# Designing a nanobody against a ribonucleotide reductase glutaredoxin subunit

The target is the glutaredoxin subunit of class Ib ribonucleoside-diphosphate reductase from Bacillaceae.

Target sequence: MDHKVIIYTSDQCSKSQILKNYLDEWNVAYEERNVNENQQYLQELQDQGIYATPTVFIGEQIFQGLLVDRIKQELNI

Starting nanobody, numbered sequentially along the chain: QVQLVESGGGLVQAGGSLRLSCAASGISISYFVMAWYRQDPGKQRALVARINRVDITNYDDSVKGRFTISRDNAKNTVHLQMNSLKPEDTAVYYCNANFAPRGLDYWGQGTQVTVSS

The two are predicted to dock like this:
Amino acid sequence: MDHKVIIYTSDQCSKSQILKNYLDEWNVAYEERNVNENQQYLQELQDQGIYATPTVFIGEQIFQGLLVDRIKQELNI
Amino acid sequence: QVQLVESGGGLVQAGGSLRLSCAASGISISYFVMAWYRQDPGKQRALVARINRVDITNYDDSVKGRFTISRDNAKNTVHLQMNSLKPEDTAVYYCNANFAPRGLDYWGQGTQVTVSS
């Protein structure tokens, strides 16, 4: 896997917490960008036409929502 | 290798128009926030106009109504239509491509715009 896993999350979002739990279970390193902690992160999502969390970026691939099976498949785990 | 190449700058009389172009290679601009910045001597680059992946635009207040940013994803180009030019629009203009989720930030070499009174 040549690309860093970047996740955009929000507070009070059960899907964001569930996503982090899966990534932790899989021992996958990721960078979390919480939109409630920094409004710049919200702007970064909106610049991509995305208005919901969680969202995962792996290279050029974008996974909107809790797409566990697709994310697992992309990471080849 | 990524390149952004600006063109269309030059000398123009106040009240005139110029159209700047930015041709990209090595990336598809369709995923990037594209922008034009200007730089005055001794100052940091300042945002003039930006257009995001879904074509939402933002402009510096000094150019609103006079400048229009646009993108052509099929030709991999970005443009800045500059109308009603003023001497204070004189600067070097830079094309910028940014994709924050991966920390990608690319710049062109700049093109000079000079507006005479």
């Amino acid at each position: 896997m040549d690309h860093k896993v970047i996740i955009y999350t929000s507070d009070q979002c059960s899907k964001s917490q569930i996503l982090k739990n899966y990534l932790d279970e899989w021992n996958v390193a990721y960078e979390e960008r919480n939109v409630n902690e920094n409004q710049q992160y919200l702007q970064e999502l909106q610049d991509q036409g995305i208005y919901a969390t969680p969202t995962v970026f792996i290279g050029e691939q974008i996974f909107q929502g809790l797409l566990v099976d697709r994310i697992k498949q992309e990471l080849n785990i | 290798q990524v390149q952004l190449v600006e063109s269309g700058g030059g000398l123009v009389q106040a009240g005139g128009s110029l159209r700047l172009s930015c041709a990209a290679s090595g990336i598809s601009i369709s995923y990037f926030v594209m922008a034009w910045y200007r730089q005055d001597p001794g100052k940091q680059r300042a945002l003039v106009a930006r257009i995001n992946r879904v074509d939402i635009t933002n402009y510096d207040d000094s150019v609103k109504g006079r400048f229009t940013i646009s993108r052509d994803n099929a030709k991999n180009t970005v443009h800045l239509q500059m109308n009603s030019l003023k001497p204070e629009d004189t600067a070097v203009y830079y094309c910028n491509a940014n994709f924050a989720p991966r920390g990608l930030d690319y710049w062109g070499q700049g093109t000079q715009v000079t507006v005479s009174s």

All structures and binding outcomes here are computed predictions, not measurements.

## 1. F99K/P101A

Problem: In the binder's CDR3, F99 rests on target Q48 and F57, and P101 on target Y8 and F57. Against the starting design, is F99K/P101A predicted to be better, worse or tied?

Solution: Much worse. The mutant has no reliable modelled position on the target. Removing both rings probably leaves the target's aromatic patch poorly covered.

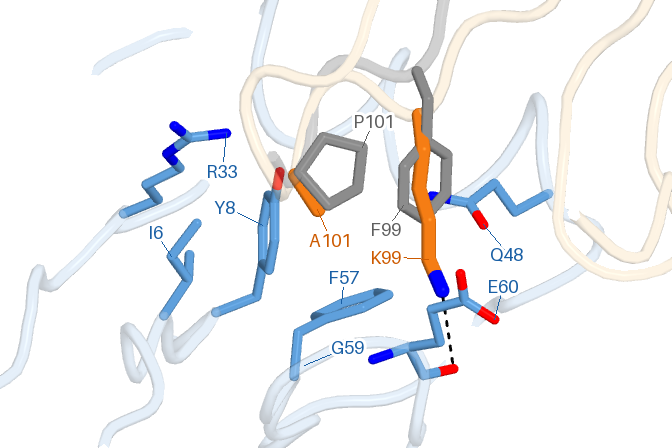
F99K/P101A near target Y8, Q48 and F57, with old side chains gray, new ones orange and target residues blue. In every panel, a dashed line is a polar contact in that particular model; some don't hold up in repeat predictions, and the text doesn't count them.

## 2. R50K/R102Y

Problem: Binder R50, in CDR2, forms a salt bridge with target D47, while R102, in CDR3, touches target G59. Imagine the starting design with R50K/R102Y. How would its predicted affinity compare?

Solution: It is higher, and this mutant becomes the best design so far. K50 only grazes D47, whose backbone now accepts a hydrogen bond from binder N52. Y102 lies against target K4, I6 and G59 and hydrogen-bonds to the backbones of K4, F57 and G59. Tyrosine's flat ring and polar tip plausibly outweigh the lost salt bridge, though neither replacement is tested alone.

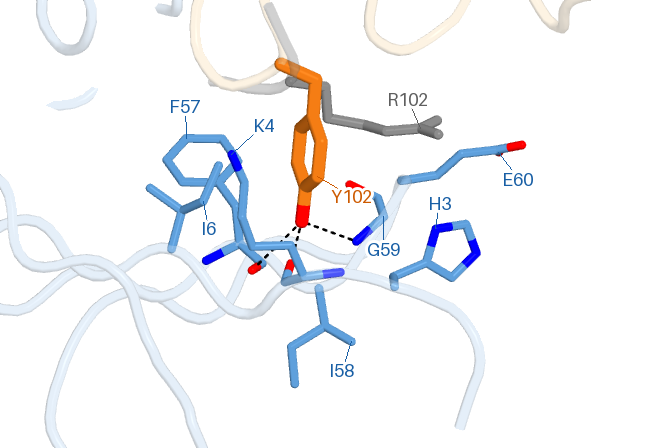
R102Y beside target K4, I6, F57 and G59.

## 3. N52K/Y102I

Problem: Binder N52, in CDR2, bonds to the backbone of target D47, and Y102 to the backbone around target G59. Should you expect N52K/Y102I to leave binding intact or change it?

Solution: Expect a large change for the worse, with no convincing complex. Isoleucine lacks tyrosine's hydroxyl, and lysine may be too long for asparagine's place.

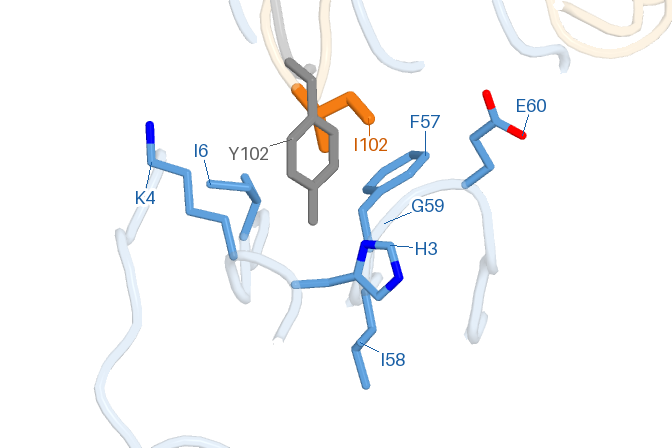
Y102I beside target K4, I6, F57 and G59.

## 4. K50H/R53T

Problem: In the binder's CDR2, K50 skims target D47. R53 bonds to the backbone of target Q48 and leans on Q48 and I62. Does K50H/R53T earn a prediction of better, worse or tie?

Solution: Worse by far, and the model cannot place it confidently. Threonine probably lacks arginine's reach, and both replacements remove positive charge facing an acidic target.

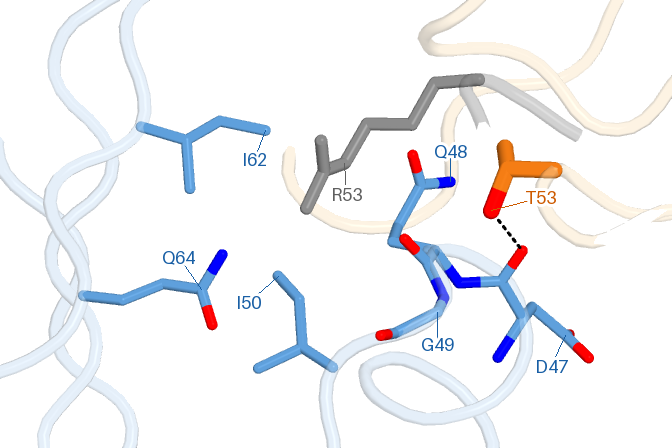
R53T near target Q48, I50 and I62.

## 5. F99R/P101F

Problem: Binder F99 covers target Q48 and F57. P101 touches target Y8 and F57, and its backbone bonds to target R33. With F99R/P101F, how would predicted affinity compare with the best design so far?

Solution: It is much lower, and the binding geometry is uncertain. A ring at 101 apparently cannot compensate for putting a charge at 99, and may add crowding itself.

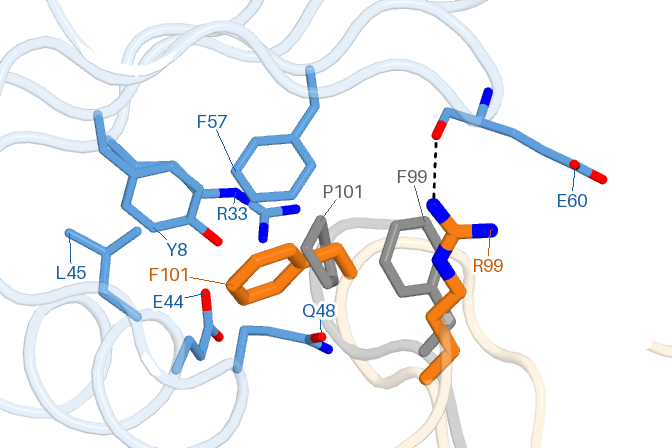
F99R/P101F near target Y8, R33, Q48 and F57.

## 6. N52H/Y102D

Problem: Binder N52 bonds to target D47's backbone, and Y102 lies against target K4, I6 and G59. Would you expect N52H/Y102D to preserve binding or alter it?

Solution: The prediction worsens sharply, with no dependable arrangement of the partners. Aspartate seems too short to replace tyrosine, and histidine may not fit where asparagine does.

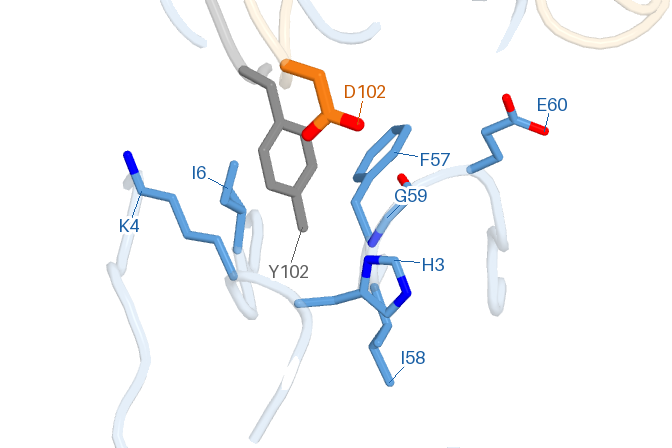
Y102D beside target K4, I6, F57 and G59.

## 7. F99L/P101F

Problem: Binder F99 and P101 both lean on target F57. Would you tag F99L/P101F as predicted better, worse or tied?

Solution: Far worse, without a credible docked structure. Leucine keeps 99 hydrophobic but does not rescue a mutant carrying P101F. The flat ring at 99, the proline or both may be needed.

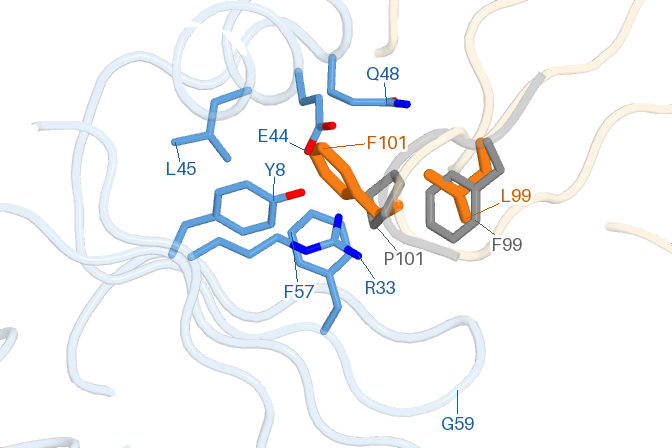
F99L/P101F near target Y8, Q48 and F57.

## 8. Y31F/N52D

Problem: Binder Y31, in CDR1, touches target E60 and bonds through its own backbone to target Q48. N52 bonds to target D47's backbone. Picture Y31F/N52D: where does its predicted affinity fall?

Solution: Far below the best design so far. F31 still touches E60 and D52 rests on Q48, but both hydrogen bonds disappear. Aspartate cannot donate a hydrogen bond as asparagine does, and its charge may repel D47.

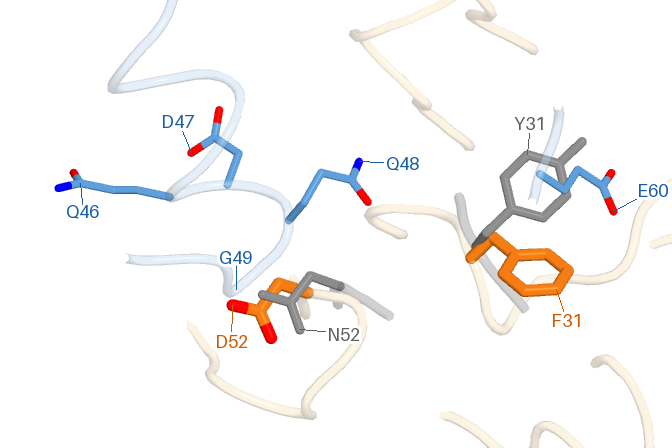
Y31F/N52D near target D47, Q48 and E60.

## 9. N52A/P101I

Problem: Binder N52 bonds to target D47's backbone, while P101 contacts target Y8, R33 and F57. Should you expect N52A/P101I to change binding?

Solution: Yes, it is predicted to weaken. I101 keeps proline's contacts and adds target I6 and Q48, but A52 merely touches D47. The extra packing apparently cannot repay losing the hydrogen bond, proline's rigidity or both.

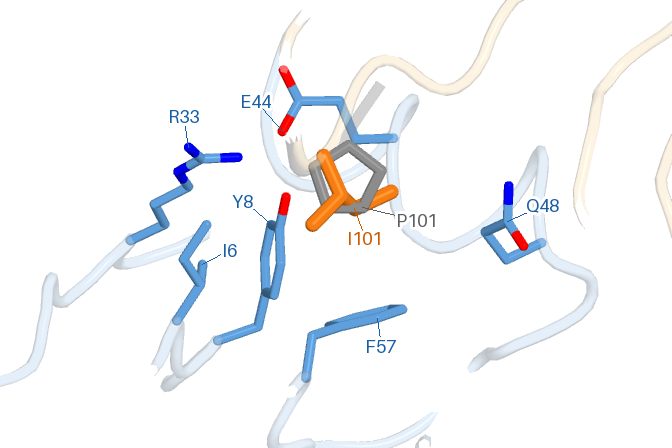
P101I among target I6, Y8, Q48 and F57.

## 10. N58T/F99R

Problem: Binder N58, in CDR2, has no lasting target contact, whereas F99 sits on target Q48 and F57. Is the forecast for N58T/F99R better, worse or a tie?

Solution: Much worse, with no trustworthy placement. Losing the ring at 99 is the likelier cause, although an indirect effect from 58 remains possible.

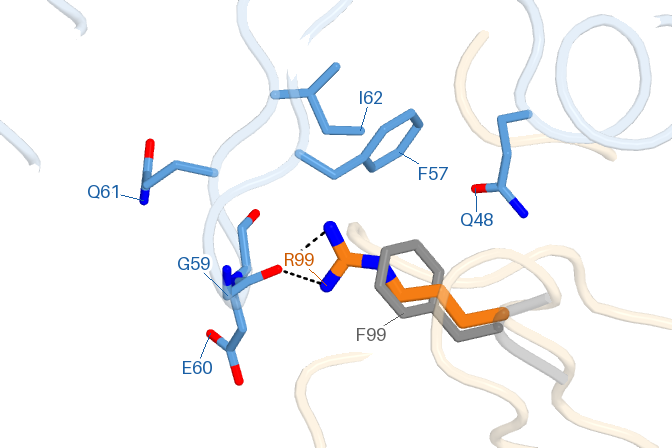
F99R near target Q48, F57 and G59.

## 11. Y31H/R53F

Problem: Binder Y31 contacts target Q48 and E60, and R53 contacts target Q48 and I62. Suppose the best design so far carries Y31H/R53F. How does predicted affinity respond?

Solution: It drops steeply, and no clear binding mode emerges. Phenylalanine cannot supply arginine's hydrogen bond to the Q48 backbone, which may contribute. Histidine's share is unknown.

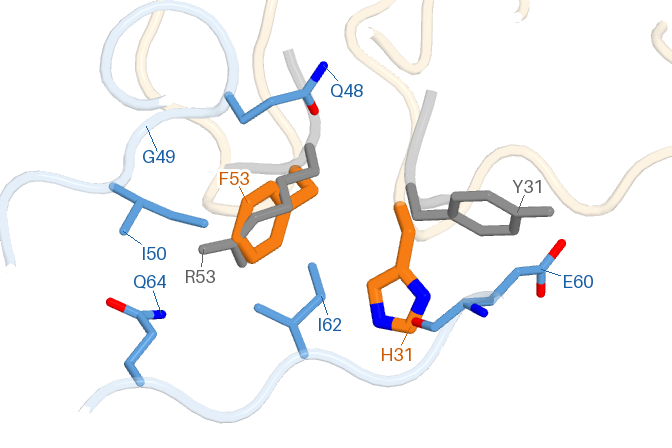
Y31H/R53F near target Q48, E60 and I62.

## 12. Y31N/F99Y

Problem: Binder Y31 touches target E60 and bonds to Q48, while F99 covers target Q48 and F57. Do you expect Y31N/F99Y to leave binding as it is or shift it?

Solution: It is predicted to improve, making this the best design so far. N31 keeps the Q48 bond, adds one to target E60's backbone and touches target I62. Y99 retains the ring contacts and bonds to target G59's backbone. Either new hydrogen bond could help, since each comes with little packing sacrificed.

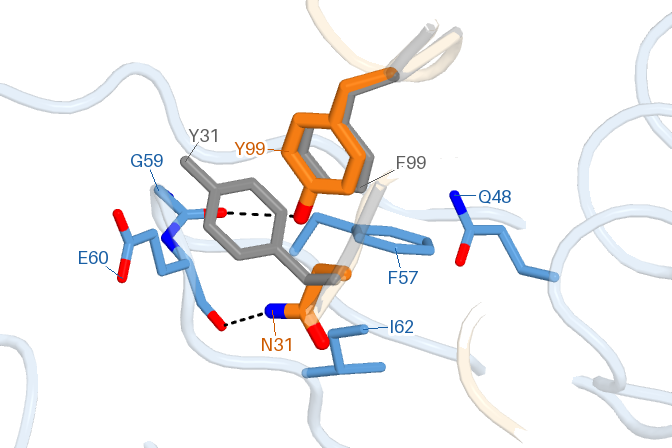
Y31N/F99Y near target Q48, F57, G59, E60 and I62.

## 13. V54F/P101I

Problem: Binder V54, in CDR2, brushes target G49. P101 rests on target F57 and bonds to R33. Which predicted label suits V54F/P101I: better, worse or tie?

Solution: Worse, by a wide margin. F54 meets target Q48 and G49, I101 adds target I6, Y8 and Q48, and binder K50 gains a salt bridge to D47. However, binder N52 and R53 lose their bonds to the target backbone, and N31 leaves I62. Added bulk probably disturbs the fit.

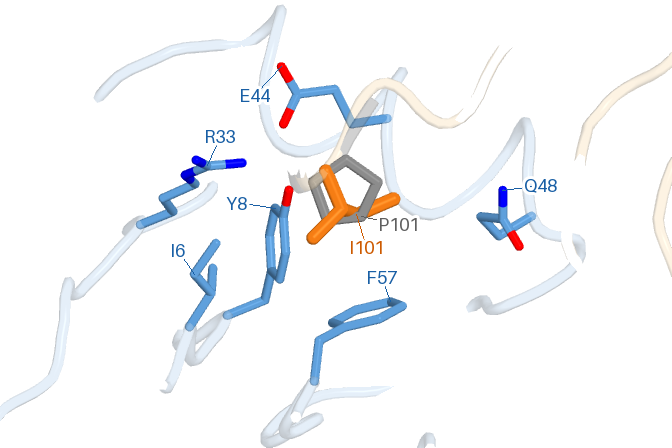
P101I among target I6, Y8, Q48 and F57.

## 14. N31I/R53Y

Problem: Binder N31 bonds to target Q48 and E60. R53 bonds to target Q48's backbone and lies along Q48, I50 and I62. Imagine N31I/R53Y: is predicted affinity higher, lower or similar?

Solution: Lower. Y53 keeps the packing but bonds to target Q64 instead, and I31 touches E60 without bonding. Binder K50 pairs with D47, while N52 loses its bond there and Y99 leaves Q48. The new contacts seem a poor exchange for bonds to the target backbone.

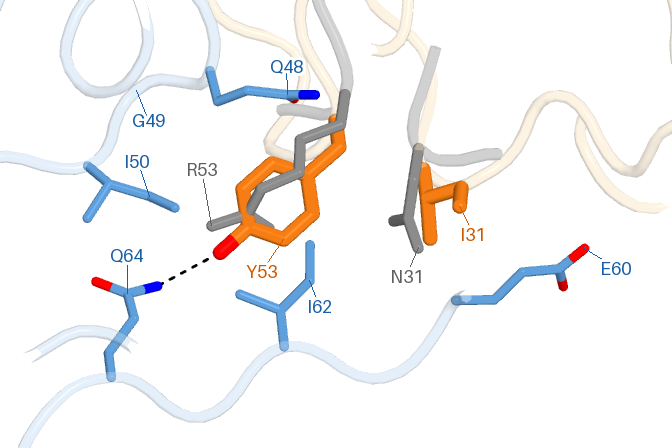
N31I/R53Y near target Q48, E60, I62 and Q64.

## 15. N31S/A100K

Problem: Binder N31 contacts target Q48, E60 and I62, and A100, in CDR3, touches target E44. Should binding be expected to hold steady or change with N31S/A100K?

Solution: Expect it to weaken. S31 keeps both hydrogen bonds but misses I62. K100 still touches E44 and forms a salt bridge with target D47, which binder V33 no longer contacts. Lost packing may matter, but the contacts do not clearly explain the decline.

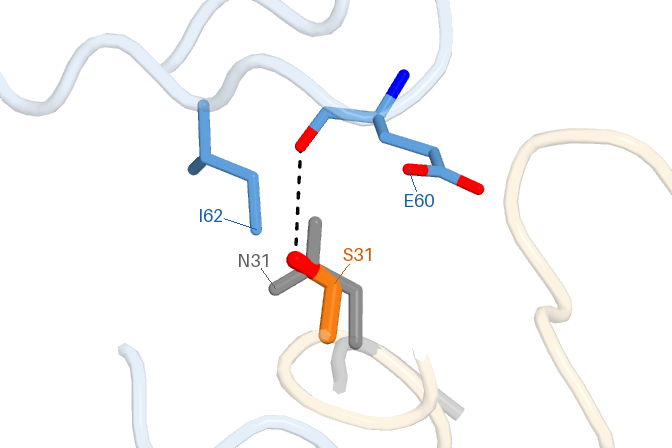
N31S beside target E60 and I62.

## 16. N31E/Y99E

Problem: Binder N31 and Y99 bond to the backbones of target E60 and G59, respectively. Would you mark N31E/Y99E as predicted better, worse or tied?

Solution: Far worse, and its position on the target is unresolved. Charged glutamates cannot donate those bonds, are probably repelled by E60 and leave no ring at 99 to cover F57.

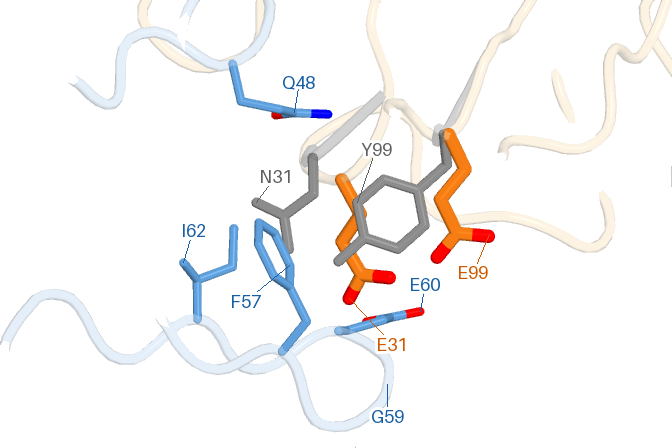
N31E/Y99E laid onto the earlier design's pose, near target F57, G59 and E60.

## 17. K50R/P101F

Problem: Binder K50 scarcely reaches target D47, and P101 contacts target F57 and R33. If the best design so far takes K50R/P101F, what happens to predicted affinity?

Solution: It falls greatly, and the binder shifts. R50 restores the D47 salt bridge, and F101 meets target I6 and F57 but loses the R33 bond. Binder R53 and V54 gain contacts with target D47 and G49, while N31 and N52 lose their bonds to the target backbone. The larger side chains probably displace the loops.

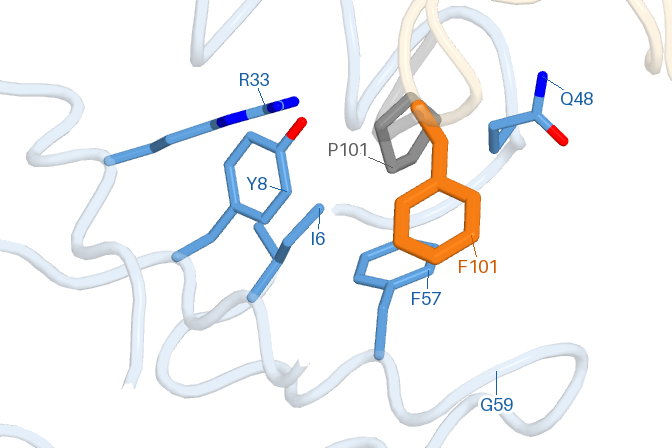
P101F near target I6, R33 and F57.

## What this target wants

The best design overall is mutant 12, carrying Y31N/R50K/F99Y/R102Y. It is predicted to bind far better than the start, with a moderately confident interface.

Final sequence: QVQLVESGGGLVQAGGSLRLSCAASGISISNFVMAWYRQDPGKQRALVAKINRVDITNYDDSVKGRFTISRDNAKNTVHLQMNSLKPEDTAVYYCNANYAPYGLDYWGQGTQVTVSS

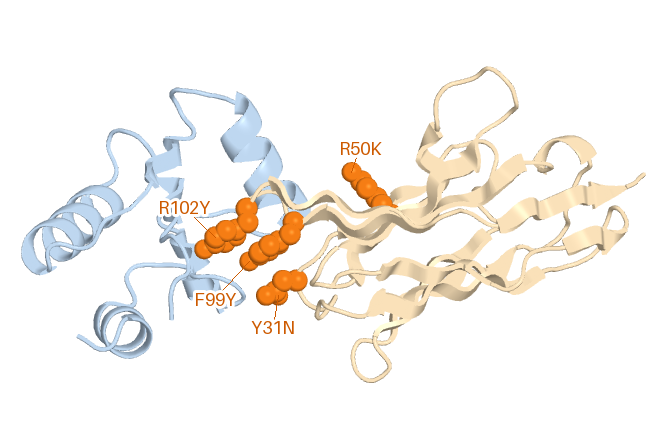
The final complex, with the target pale blue, the binder pale orange and side chains changed from the start as orange spheres.

Because replacements come in pairs, preferences at single positions are inferences. The predictions favor hydrogen bonds to the target's backbone, supported by snug packing. In the binder's CDR3, that means tyrosines at 99 and 102, bonding around target G59 and covering F57 and I6, with compact A100 and P101 between them. In CDR1 and CDR2, they favor asparagine at 31 for target E60, valine at 33 and asparagine at 52 for D47, and long, hydrogen-bonding arginine at 53 for Q48, I50 and I62.

The predictions disfavor losing the rings at 99 and 102, adding bulk at 54 or 101, and placing acids at 31, 52, 99 or 102. A salt bridge to target D47 is not enough: every mutant that gains one is predicted to bind less well.